Scientist: The target is a DUF732 domain-containing protein from Mycobacterium, and the stretch used may be only one domain of it: MANVEEHTQGFLVEWYGPQAPTNSIGDVVDRLNNSAASASTDGKQVRLLTAMGVPADDYAFGVFAAESAALVAQVCQDAGDPAQRISSAVGWMRSRDC
The starting design is an antibody Fv, with a heavy chain (HC) and a light chain (LC): VH: EVQLVESGGGLVQPGGSLRLSCAASEFTVDDYLMSWVRQAPGKGLEWVSVILETGTTYYADSVKGRFTISRDSSKNTLYLQMNSLRAEDTAVYYCARLNKSNAFEYWGQGTLVTVSS VL: DIQMTQPPSPLFASVGDRVTITCRASQSVKKWVAWYQQKPGKAPKLLIYKATTLQSGVPSRFSGSGSETEFTLTISSLQPDDFATYYCQQADSYPWTFGQGTKVEIK

Modelled complex:
Amino acid sequence: MANVEEHTQGFLVEWYGPQAPTNSIGDVVDRLNNSAASASTDGKQVRLLTAMGVPADDYAFGVFAAESAALVAQVCQDAGDPAQRISSAVGWMRSRDC
Amino acid sequence: EVQLVESGGGLVQPGGSLRLSCAASEFTVDDYLMSWVRQAPGKGLEWVSVILETGTTYYADSVKGRFTISRDSSKNTLYLQMNSLRAEDTAVYYCARLNKSNAFEYWGQGTLVTVSS
Amino acid sequence: DIQMTQPPSPLFASVGDRVTITCRASQSVKKWVAWYQQKPGKAPKLLIYKATTLQSGVPSRFSGSGSETEFTLTISSLQPDDFATYYCQQADSYPWTFGQGTKVEIK
């Protein structure tokens, strides 16, 4: 199938304090993936790349590839996990050389 | 220093409308959770509404459908549009900036709204 | 909605007293409680957040403790500036709610 990453960029989504998912990052990931999939069937380019909880800091984040921050915000809202901050992100990926 | 200055309070009849403003300085309103909290004369504190950094909004049940929180980034100003006002909305309205623990770390001086026939 | 309950007002105390104010939540709010001081005609001032963390600029005679459903604000040695009304607030879940306040008055 065609790669849908064309015209997308990285976005960091943050949850902090009481709203950070301290119990079930996996459940949050599932809801975000379902929401992103729904948006993608409408022709909008958005995909969750990774997510992580940091319980000691009352903090969690997710990284999306998407057309816009507004689309990422909508995906998180529709998932029931509204983002508290969204930032443009750039990344480095370790190449597969091990 | 962080400052929040509310304005727009006054006397209004039941069923009327008012828009409160909160001018912020030394920080950008879009970068923080911003909230309205009210206090009826001689009474305790009541949370009214919050707007998240992303623009998502939440409201207390007592104001849902009547009040709208918003902001204008170009003016660095938070707003509360209050419609269908009732006598029980009479209060001092505070604008506040939250920290990352959802505690109200900076408050304005408040603006009084009186709803009376 | 999570109800926050404080002791009835007023609480009478003298300068130099150790003052404790308790706040109870109707369900667990984990550590997500803040405490505020308010003087007549003034906005509230944040004292403590996350149950135990002292806000910058707040005197060290103020401290907080507790978790889940029971929280305490302590003033180790009451000063004249500390006669005020104190509110607890749960910050765990919407709608955020406050206790009804506890006024500390001179004995």
Numbering runs straight along each chain. Where on the target does the binder sit?

Colleague: On a patch built from strand residues E14, Y16, Y59, Q84, R85 and I86, loop residues G17, P18, Q19, D58, P82 and A83, and helix residue A73. In the starting model, HC E53 hydrogen-bonds to target Y16, packs on Q84 and forms a salt bridge with R85. HC T54 bonds to the backbone of A83, and HC N102 to Q19. On the other chain, LC K31 pairs with D58 while LC W32 lies against G17, P18 and D58. All structures and binding outcomes here are computed predictions; none is a laboratory measurement.

Scientist: The first variant combines HC L52D, HC T54V and LC A91S. HC L52 only grazes target A83 and Q84, HC T54 bonds to A83's backbone and packs on A83, R85 and I86, and LC A91 brushes P18 and Q19. What do these swaps do to binding?

Colleague: They are predicted to weaken it greatly, so the template stays. The model finds no trustworthy placement, which leaves no new contacts to read. One plausible factor is that valine lacks the hydroxyl HC T54 uses to bond with A83, but the three swaps can't be separated.

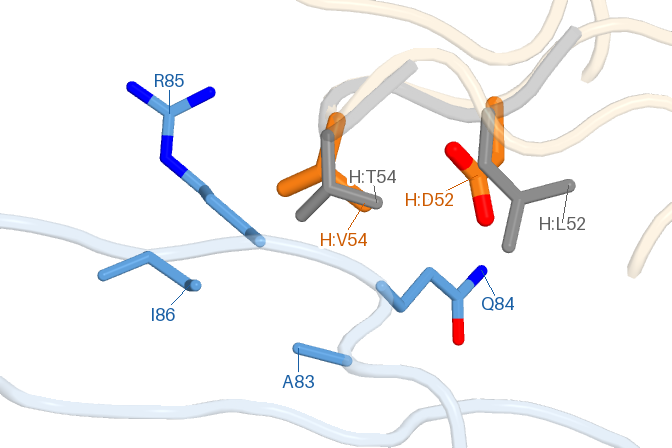
Close-up of HC T54V and HC L52D with target A83, Q84, R85 and I86; the old side chains are gray, the new ones orange and the target's residues blue. Each close-up shows one of several predicted models, with close polar atoms joined by dashes; the text goes by what most predictions agree on, which may be fewer bonds.

Scientist: Next, HC D31R with HC L33V. HC D31 has no steady contact, and HC L33 lightly touches target Y16. Is the target bound less tightly after that?

Colleague: No, about equally tightly by prediction, and the template is kept. HC R31 still finds no steady partner and HC V33 still just touches Y16. Leucine and valine are both nonpolar, so little changes there.

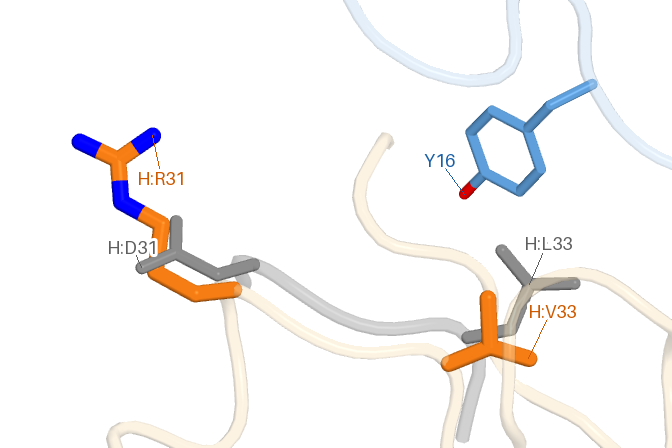
Close-up of HC L33V and HC D31R with target Y16.

Scientist: Now HC K100W and LC D92V. HC K100 packs on target Y16 but sits near R85, a like charge. LC D92 bonds to Q19 through its own backbone. Should this pair go into the affinity-maturation round?

Colleague: No; it seems to undermine binding badly, according to the prediction, and the template stands. HC W100 packs on both Y16 and Y59, and LC V92 keeps the backbone bond to Q19. The contacts don't explain so large a drop.

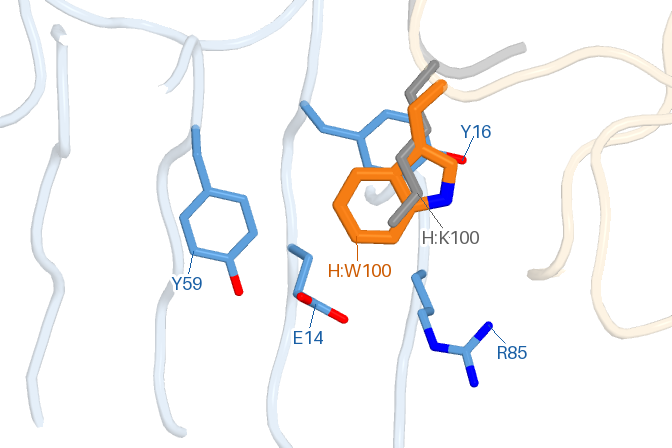
Close-up of HC K100W with target E14, Y16, Y59 and R85.

Scientist: The next variant has HC E53D, HC S101T and LC K31G. HC E53 holds target Y16, Q84 and R85 as in the starting model, HC S101 grazes P18, and LC K31 pairs with D58. My guess is that it binds more poorly than the template. Do you agree?

Colleague: Yes, the prediction is much poorer binding, and the template doesn't change. HC D53 keeps the bond to Y16 but loses Q84 and the R85 salt bridge. LC G31 touches nothing steadily, though LC K50 picks up a salt bridge with D58. HC T101 still grazes P18. Aspartate is shorter than glutamate and glycine has no charge, so lost charge pairing may contribute.

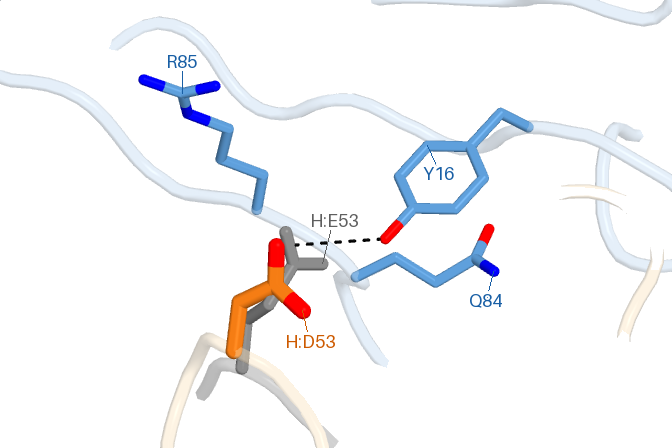
Close-up of HC E53D with target Y16, Q84 and R85.

Scientist: What is the expected outcome of HC E53Q with LC W32L? The glutamate has the same three partners, and LC W32 packs on target G17, P18 and D58.

Colleague: Probably much diminished binding, so we keep the template. The model gives no reliable pose, and hence no new contacts. Leucine lacks tryptophan's aromatic ring, which may matter against G17 and P18, but this variant can't show which swap does the harm.

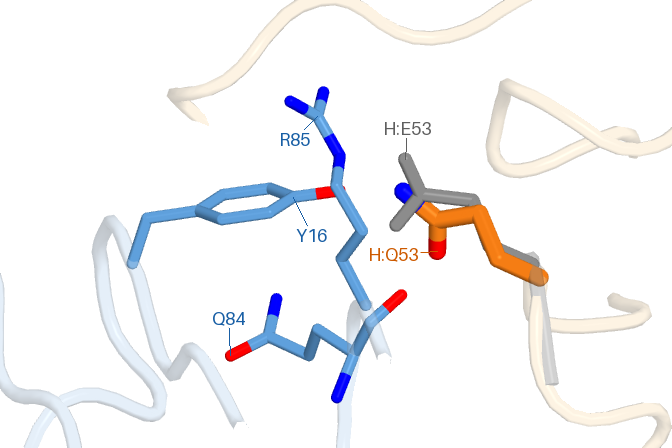
Close-up of HC E53Q with target Y16, Q84 and R85, the variant laid onto the earlier design's pose.

Scientist: True or false: HC E53M with LC W32F would outperform the template? Both old residues make the contacts we've just discussed.

Colleague: False; it is predicted to underperform, though less drastically than the last one. The template remains. HC M53 packs on target Y16 and R85, without the hydrogen bond or salt bridge. LC F32 still covers G17, P18 and D58. Methionine's nonpolar side chain can't replace those polar contacts, which may be part of the cost.

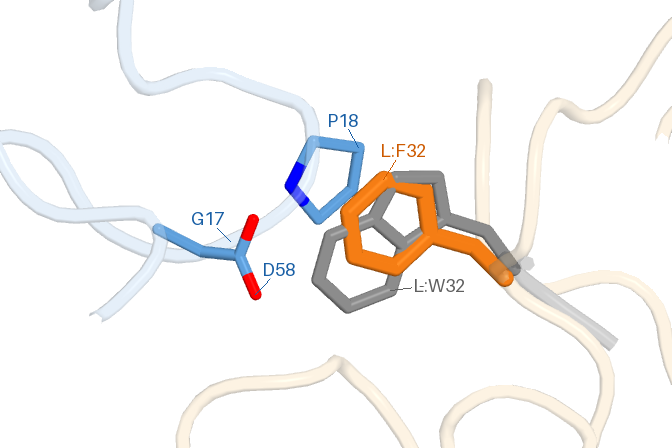
Close-up of LC W32F with target G17, P18 and D58.

Scientist: Then HC T54I, LC W32Y and LC D92A together. HC T54 bonds to target A83's backbone, LC W32 packs on G17, P18 and D58, and LC D92 makes its backbone bond to Q19. What happens to binding?

Colleague: It is predicted to weaken severely, and the template holds its place. Again there is no dependable pose to interpret. Isoleucine, like valine, has no hydroxyl for A83, a possible factor among three.

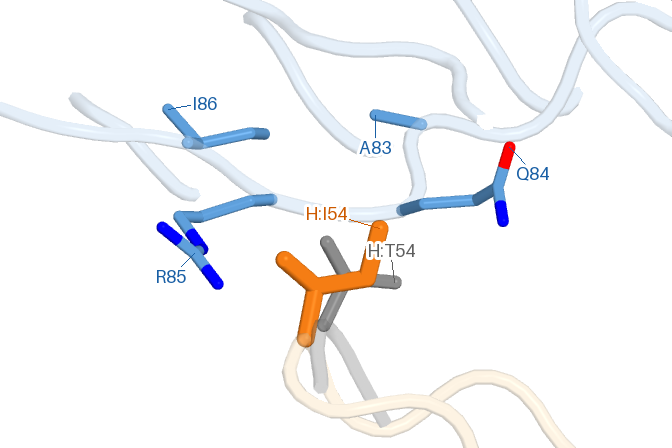
Close-up of HC T54I with target A83, Q84, R85 and I86, the variant laid onto the earlier design's pose.

Scientist: HC T54S, LC D92Q and LC Y94F come next. The first two old residues have the contacts just described, and LC Y94 touches nothing steadily. Would the target be bound less tightly?

Colleague: No, more tightly, by prediction, and this variant becomes the template. HC S54 keeps its bond to A83's backbone, packs on A83 and Q84, and pairs backbone to backbone with Q84. HC E53 gains a similar backbone pairing but loses its salt bridge with R85. LC Q92 merely brushes P18 and Q19, and LC F94 stays idle. Serine retains the hydroxyl with less bulk, which may help, but the credit is shared.

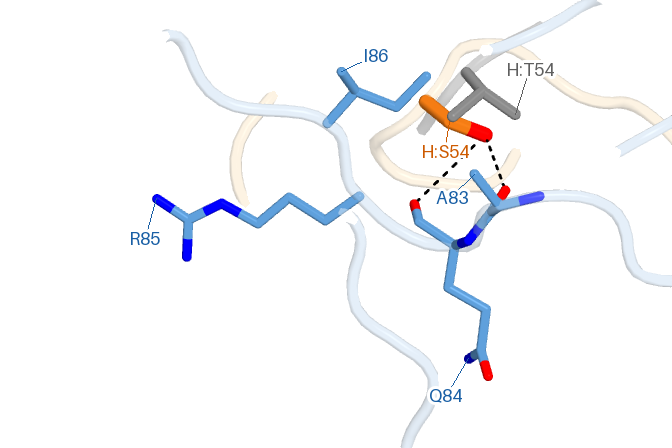
Close-up of HC T54S with target A83, Q84, R85 and I86.

Scientist: On that new template, consider HC L52Y, HC T57I and HC K100R. HC L52 now packs on target Q84, HC T57 has no steady contact, and HC K100 packs on Y16. Should these go into the affinity-maturation round?

Colleague: Yes; together they seem to boost binding in the prediction, and they are carried forward. HC Y52 packs on Y16 as well as Q84. HC R100 stays on Y16 and near R85, but adds a salt bridge with E14. HC I57 remains without a partner, while HC S54 reaches R85 and HC T56 bonds to A83's backbone. The opposite charges of arginine and E14 are a likely contributor, though not an isolated one.

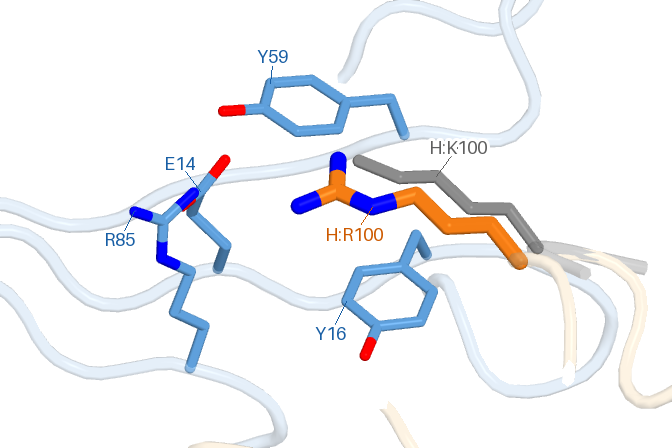
Close-up of HC K100R with target E14, Y16, Y59 and R85.

Scientist: Now HC S54I with LC W32Y. HC S54 bonds to the backbones of target A83 and Q84, pairs with Q84 through its own backbone, and packs on A83, Q84, R85 and I86. LC W32 still covers G17, P18 and D58. A labmate thinks this variant binds more poorly than the template. Is that so?

Colleague: Your labmate's view matches the prediction: far poorer binding, with the template unchanged. HC I54 keeps the backbone pairing and packs on A83, Q84 and I86, but its side chain makes no hydrogen bonds. LC Y32 keeps its contacts and even adds a bond to D58. Nearby, HC Y52 loses Y16, and HC E53 loses its Q84 pairing and R85 packing. Swapping a polar side chain for a nonpolar one at HC 54 is a plausible cause.

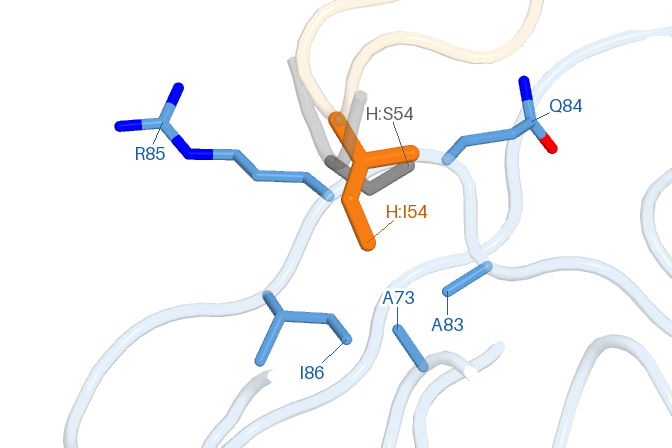
Close-up of HC S54I with target A73, A83, Q84, R85 and I86.

Scientist: What outcome do you expect from HC L33I, HC T56F and HC N102F? HC L33 packs on target Y16, HC T56 bonds to A83's backbone, and HC N102 packs on P18 and bonds to Q19.

Colleague: Probably unchanged binding, so the template stays. HC I33 keeps Y16. HC F56 trades its bond for packing on Q77 and P82, and HC F102 spreads over Y16, P18, Q19 and Q84. Meanwhile HC R100 loses its salt bridge with E14, HC Y52 loses Y16, and HC S54 loses its bond to Q84's backbone. New aromatic packing may offset the lost polar contacts.

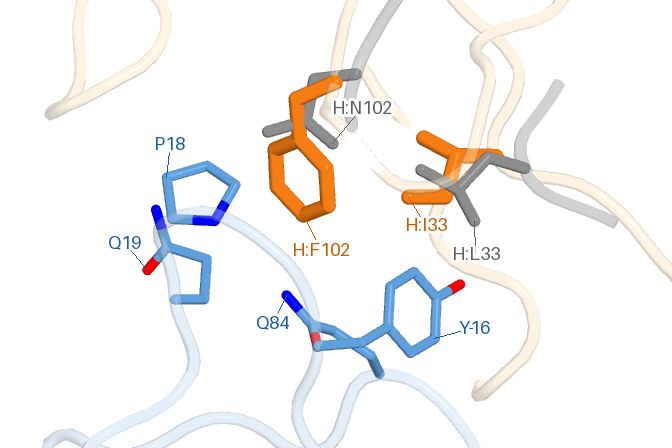
Close-up of HC N102F and HC L33I with target Y16, P18, Q19 and Q84.

Scientist: True or false: HC Y52R, HC T56Y and HC Y58W would beat the template? HC Y52 packs on target Y16 and Q84, HC T56 bonds to A83's backbone, and HC Y58 grazes P82.

Colleague: False; the variant is predicted to fall far short, and the template is retained. HC R52 bonds to P82's backbone and packs on Q84 but leaves Y16. HC Y56 packs on Q77 and P82, and HC W58 on P82. The backbone pairing of HC E53 with Q84 disappears, as do HC S54's bond to Q84's backbone and its packing on R85. Losing the aromatic ring at HC 52 may hurt, but three swaps are mixed here.

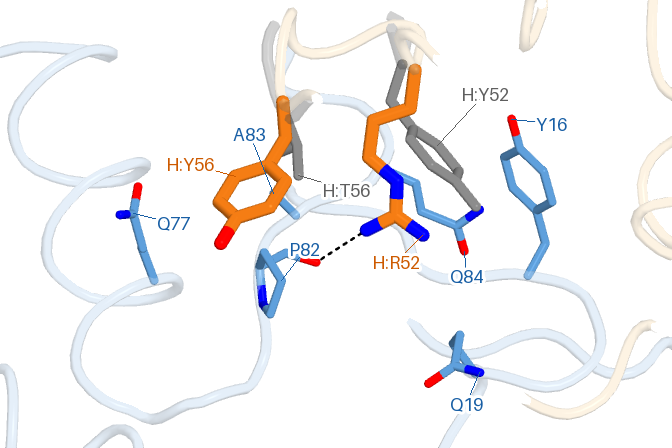
Close-up of HC Y52R and HC T56Y with target Y16, Q19, Q77, P82, A83 and Q84.

Scientist: Next, HC L33S with HC E53Q. HC L33 packs on target Y16. HC E53 bonds to Y16, packs on Y16 and R85, and pairs with Q84 through its backbone. What do the swaps do to binding?

Colleague: They are predicted to strengthen it, and the pair enters the template. HC S33 now bonds to Y16. HC Q53 keeps the Q84 pairing and R85 packing, and bonds to I86's backbone. HC D31 gains a backbone bond to R85, while HC Y52 loses Y16. Both new side chains are polar and find hydrogen bonds, a reasonable but unseparated explanation. HC E53Q also appeared in the failed pairing with LC W32L, so glutamine's effect may depend on its company.

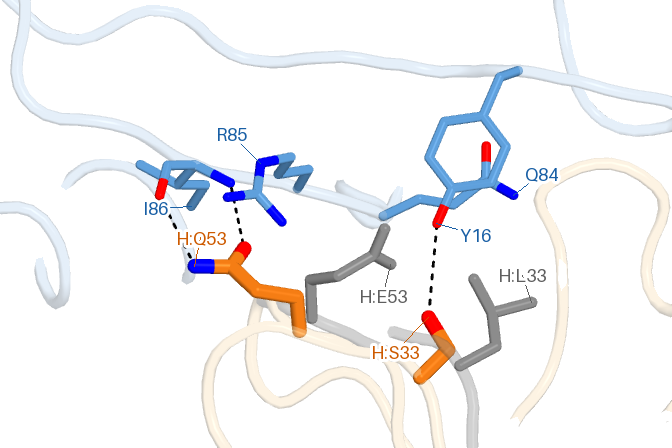
Close-up of HC E53Q and HC L33S with target Y16, Q84, R85 and I86.

Scientist: With those in place, take HC Y52V, HC R100I and LC F94P. HC Y52 packs on target Q84, HC R100 pairs with E14 and packs on Y16, and LC F94 grazes Q19. Is the target held less tightly?

Colleague: Yes, much less tightly, by prediction. The template is untouched. HC V52 still packs on Q84, HC I100 on Y16, and LC P94 still grazes Q19, but the salt bridge with E14 is gone. So are HC D31's bond to R85, HC Q53's pairing with Q84 and HC S54's packing on R85. Isoleucine has no charge to offer E14, a likely part of the loss.

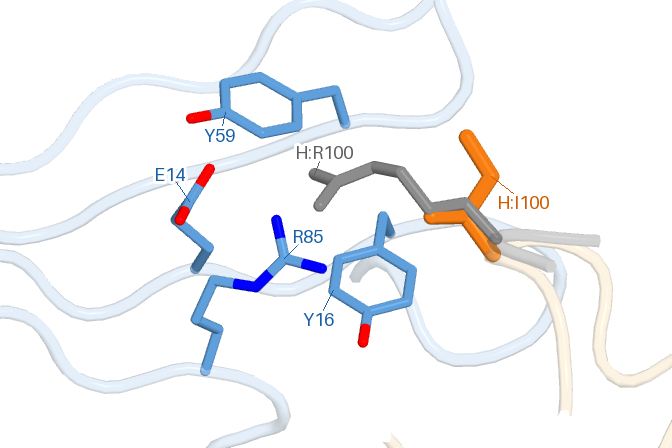
Close-up of HC R100I with target E14, Y16, Y59 and R85.

Scientist: Should HC Y52S with HC Y58N go into the affinity-maturation round? HC Y52 packs on target Q84, and HC Y58 grazes P82.

Colleague: No; the pair seems to undermine binding heavily in the prediction, and the template carries on. HC S52 still touches Q84, HC N58 touches nothing steadily, and HC S54 loses its packing on Q84. Serine is small and has no aromatic ring, which may weaken the packing, though the contact changes look modest for such a drop.

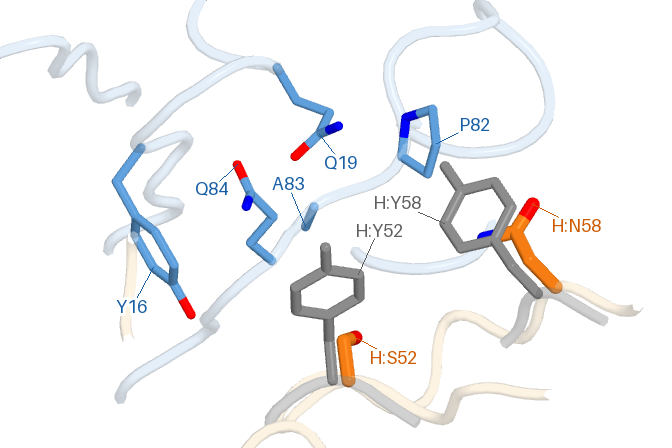
Close-up of HC Y52S and HC Y58N with target Y16, Q19, P82, A83 and Q84.

Scientist: Then HC Y52H, HC Q53E and HC R100P. HC Y52 packs on target Q84, HC Q53 pairs with Q84, packs on R85 and bonds to I86's backbone, and HC R100 pairs with E14 and packs on Y16. Does this variant bind more poorly than the template?

Colleague: Yes, the prediction is plainly poorer binding, so the template stays. HC H52 keeps Q84. HC E53 regains its bond to Y16 and keeps R85 and the Q84 pairing, but gives up I86. HC P100 still packs on Y16 without the salt bridge. Proline's lack of charge opposite E14 may be one cause among the three swaps.

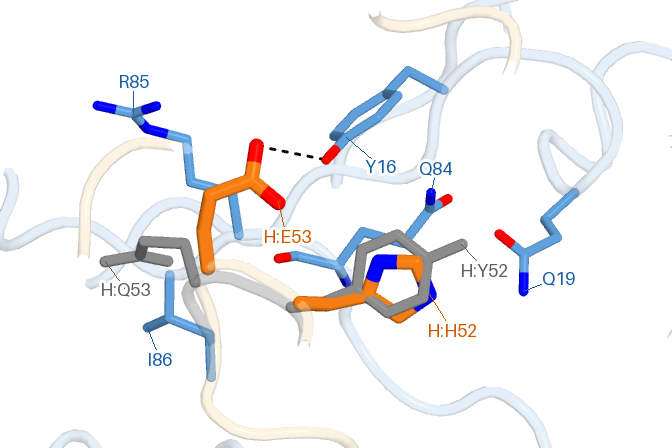
Close-up of HC Q53E and HC Y52H with target Y16, Q19, Q84, R85 and I86.

Scientist: And the expected outcome of HC Y52P, HC S54L and HC R100N? HC Y52 packs on target Q84, HC S54 has its bonds to A83 and Q84 plus packing on R85 and I86, and HC R100 holds E14 and Y16.

Colleague: Probably much diminished binding, leaving the template as it was. HC P52 has no steady contact, HC L54 packs on A83, R85 and I86 without hydrogen bonds, and HC N100 keeps only Y16. HC Q53 gains a bond to R85 but loses its Q84 pairing, and HC T56 lets go of P82 and A83. Losing polar and charged contacts together is a plausible reason.

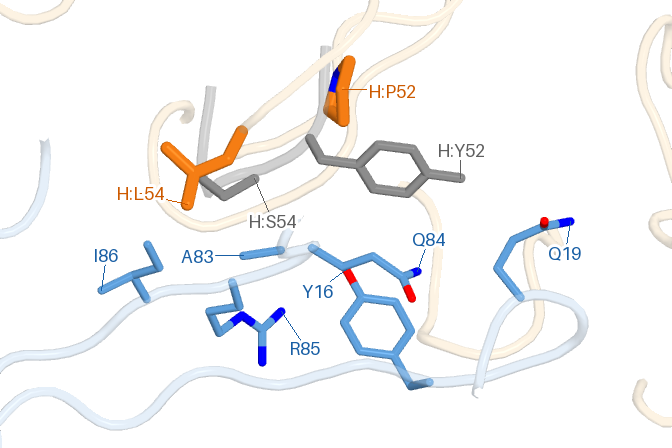
Close-up of HC S54L and HC Y52P with target Y16, Q19, A83, Q84, R85 and I86.

Scientist: So which design is the overall best?

Colleague: The one that took in HC L33S and HC E53Q, on top of the two earlier improved sets. It is predicted to bind far better than the starting design: VH: EVQLVESGGGLVQPGGSLRLSCAASEFTVDDYSMSWVRQAPGKGLEWVSVIYQSGTIYYADSVKGRFTISRDSSKNTLYLQMNSLRAEDTAVYYCARLNRSNAFEYWGQGTLVTVSS VL: DIQMTQPPSPLFASVGDRVTITCRASQSVKKWVAWYQQKPGKAPKLLIYKATTLQSGVPSRFSGSGSETEFTLTISSLQPDDFATYYCQQAQSFPWTFGQGTKVEIK

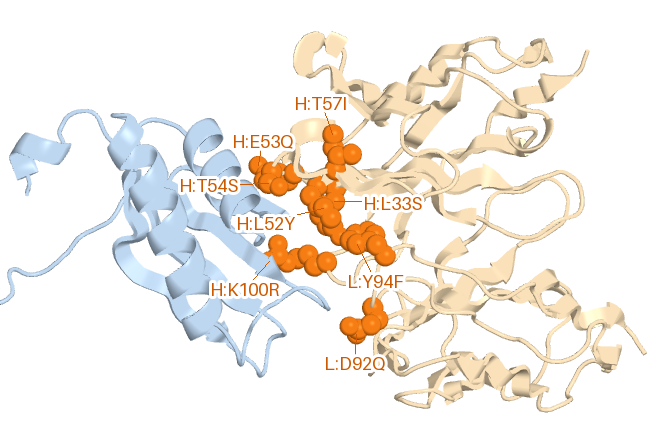
The whole final complex, target pale blue and binder pale orange, with the side chains that differ from the start as orange spheres.

Scientist: What does this target want from a binder?

Colleague: The predictions favor a small hydroxyl side chain at HC 54, facing target A83 and Q84: serine or threonine holds up, while valine, isoleucine and leucine appear only in heavily weakened variants. They favor tyrosine at HC 52 against Q84; arginine, valine, serine, histidine and proline all sit in losing sets. At HC 100, arginine suits acidic E14 while packing on Y16, and tryptophan, isoleucine, proline and asparagine all coincide with losses.

At HC 53, a polar side chain long enough to work around Q84, R85 and I86 looks best, with glutamine in the final design; aspartate and methionine fare poorly in company. HC 33 is forgiving: valine and isoleucine are neutral, and serine arrives with a gain. On the light chain, keep the tryptophan at LC 32 over G17 and P18, since leucine, phenylalanine and tyrosine all come with losses. Keep LC K31 opposite D58 too, though that rests on one mixed variant.

The main things to avoid are nonpolar side chains at HC 54 and uncharged ones at HC 100. Nearly all these swaps were tried in groups, so each lesson is a leaning, and whether any of these designs really binds is unknown.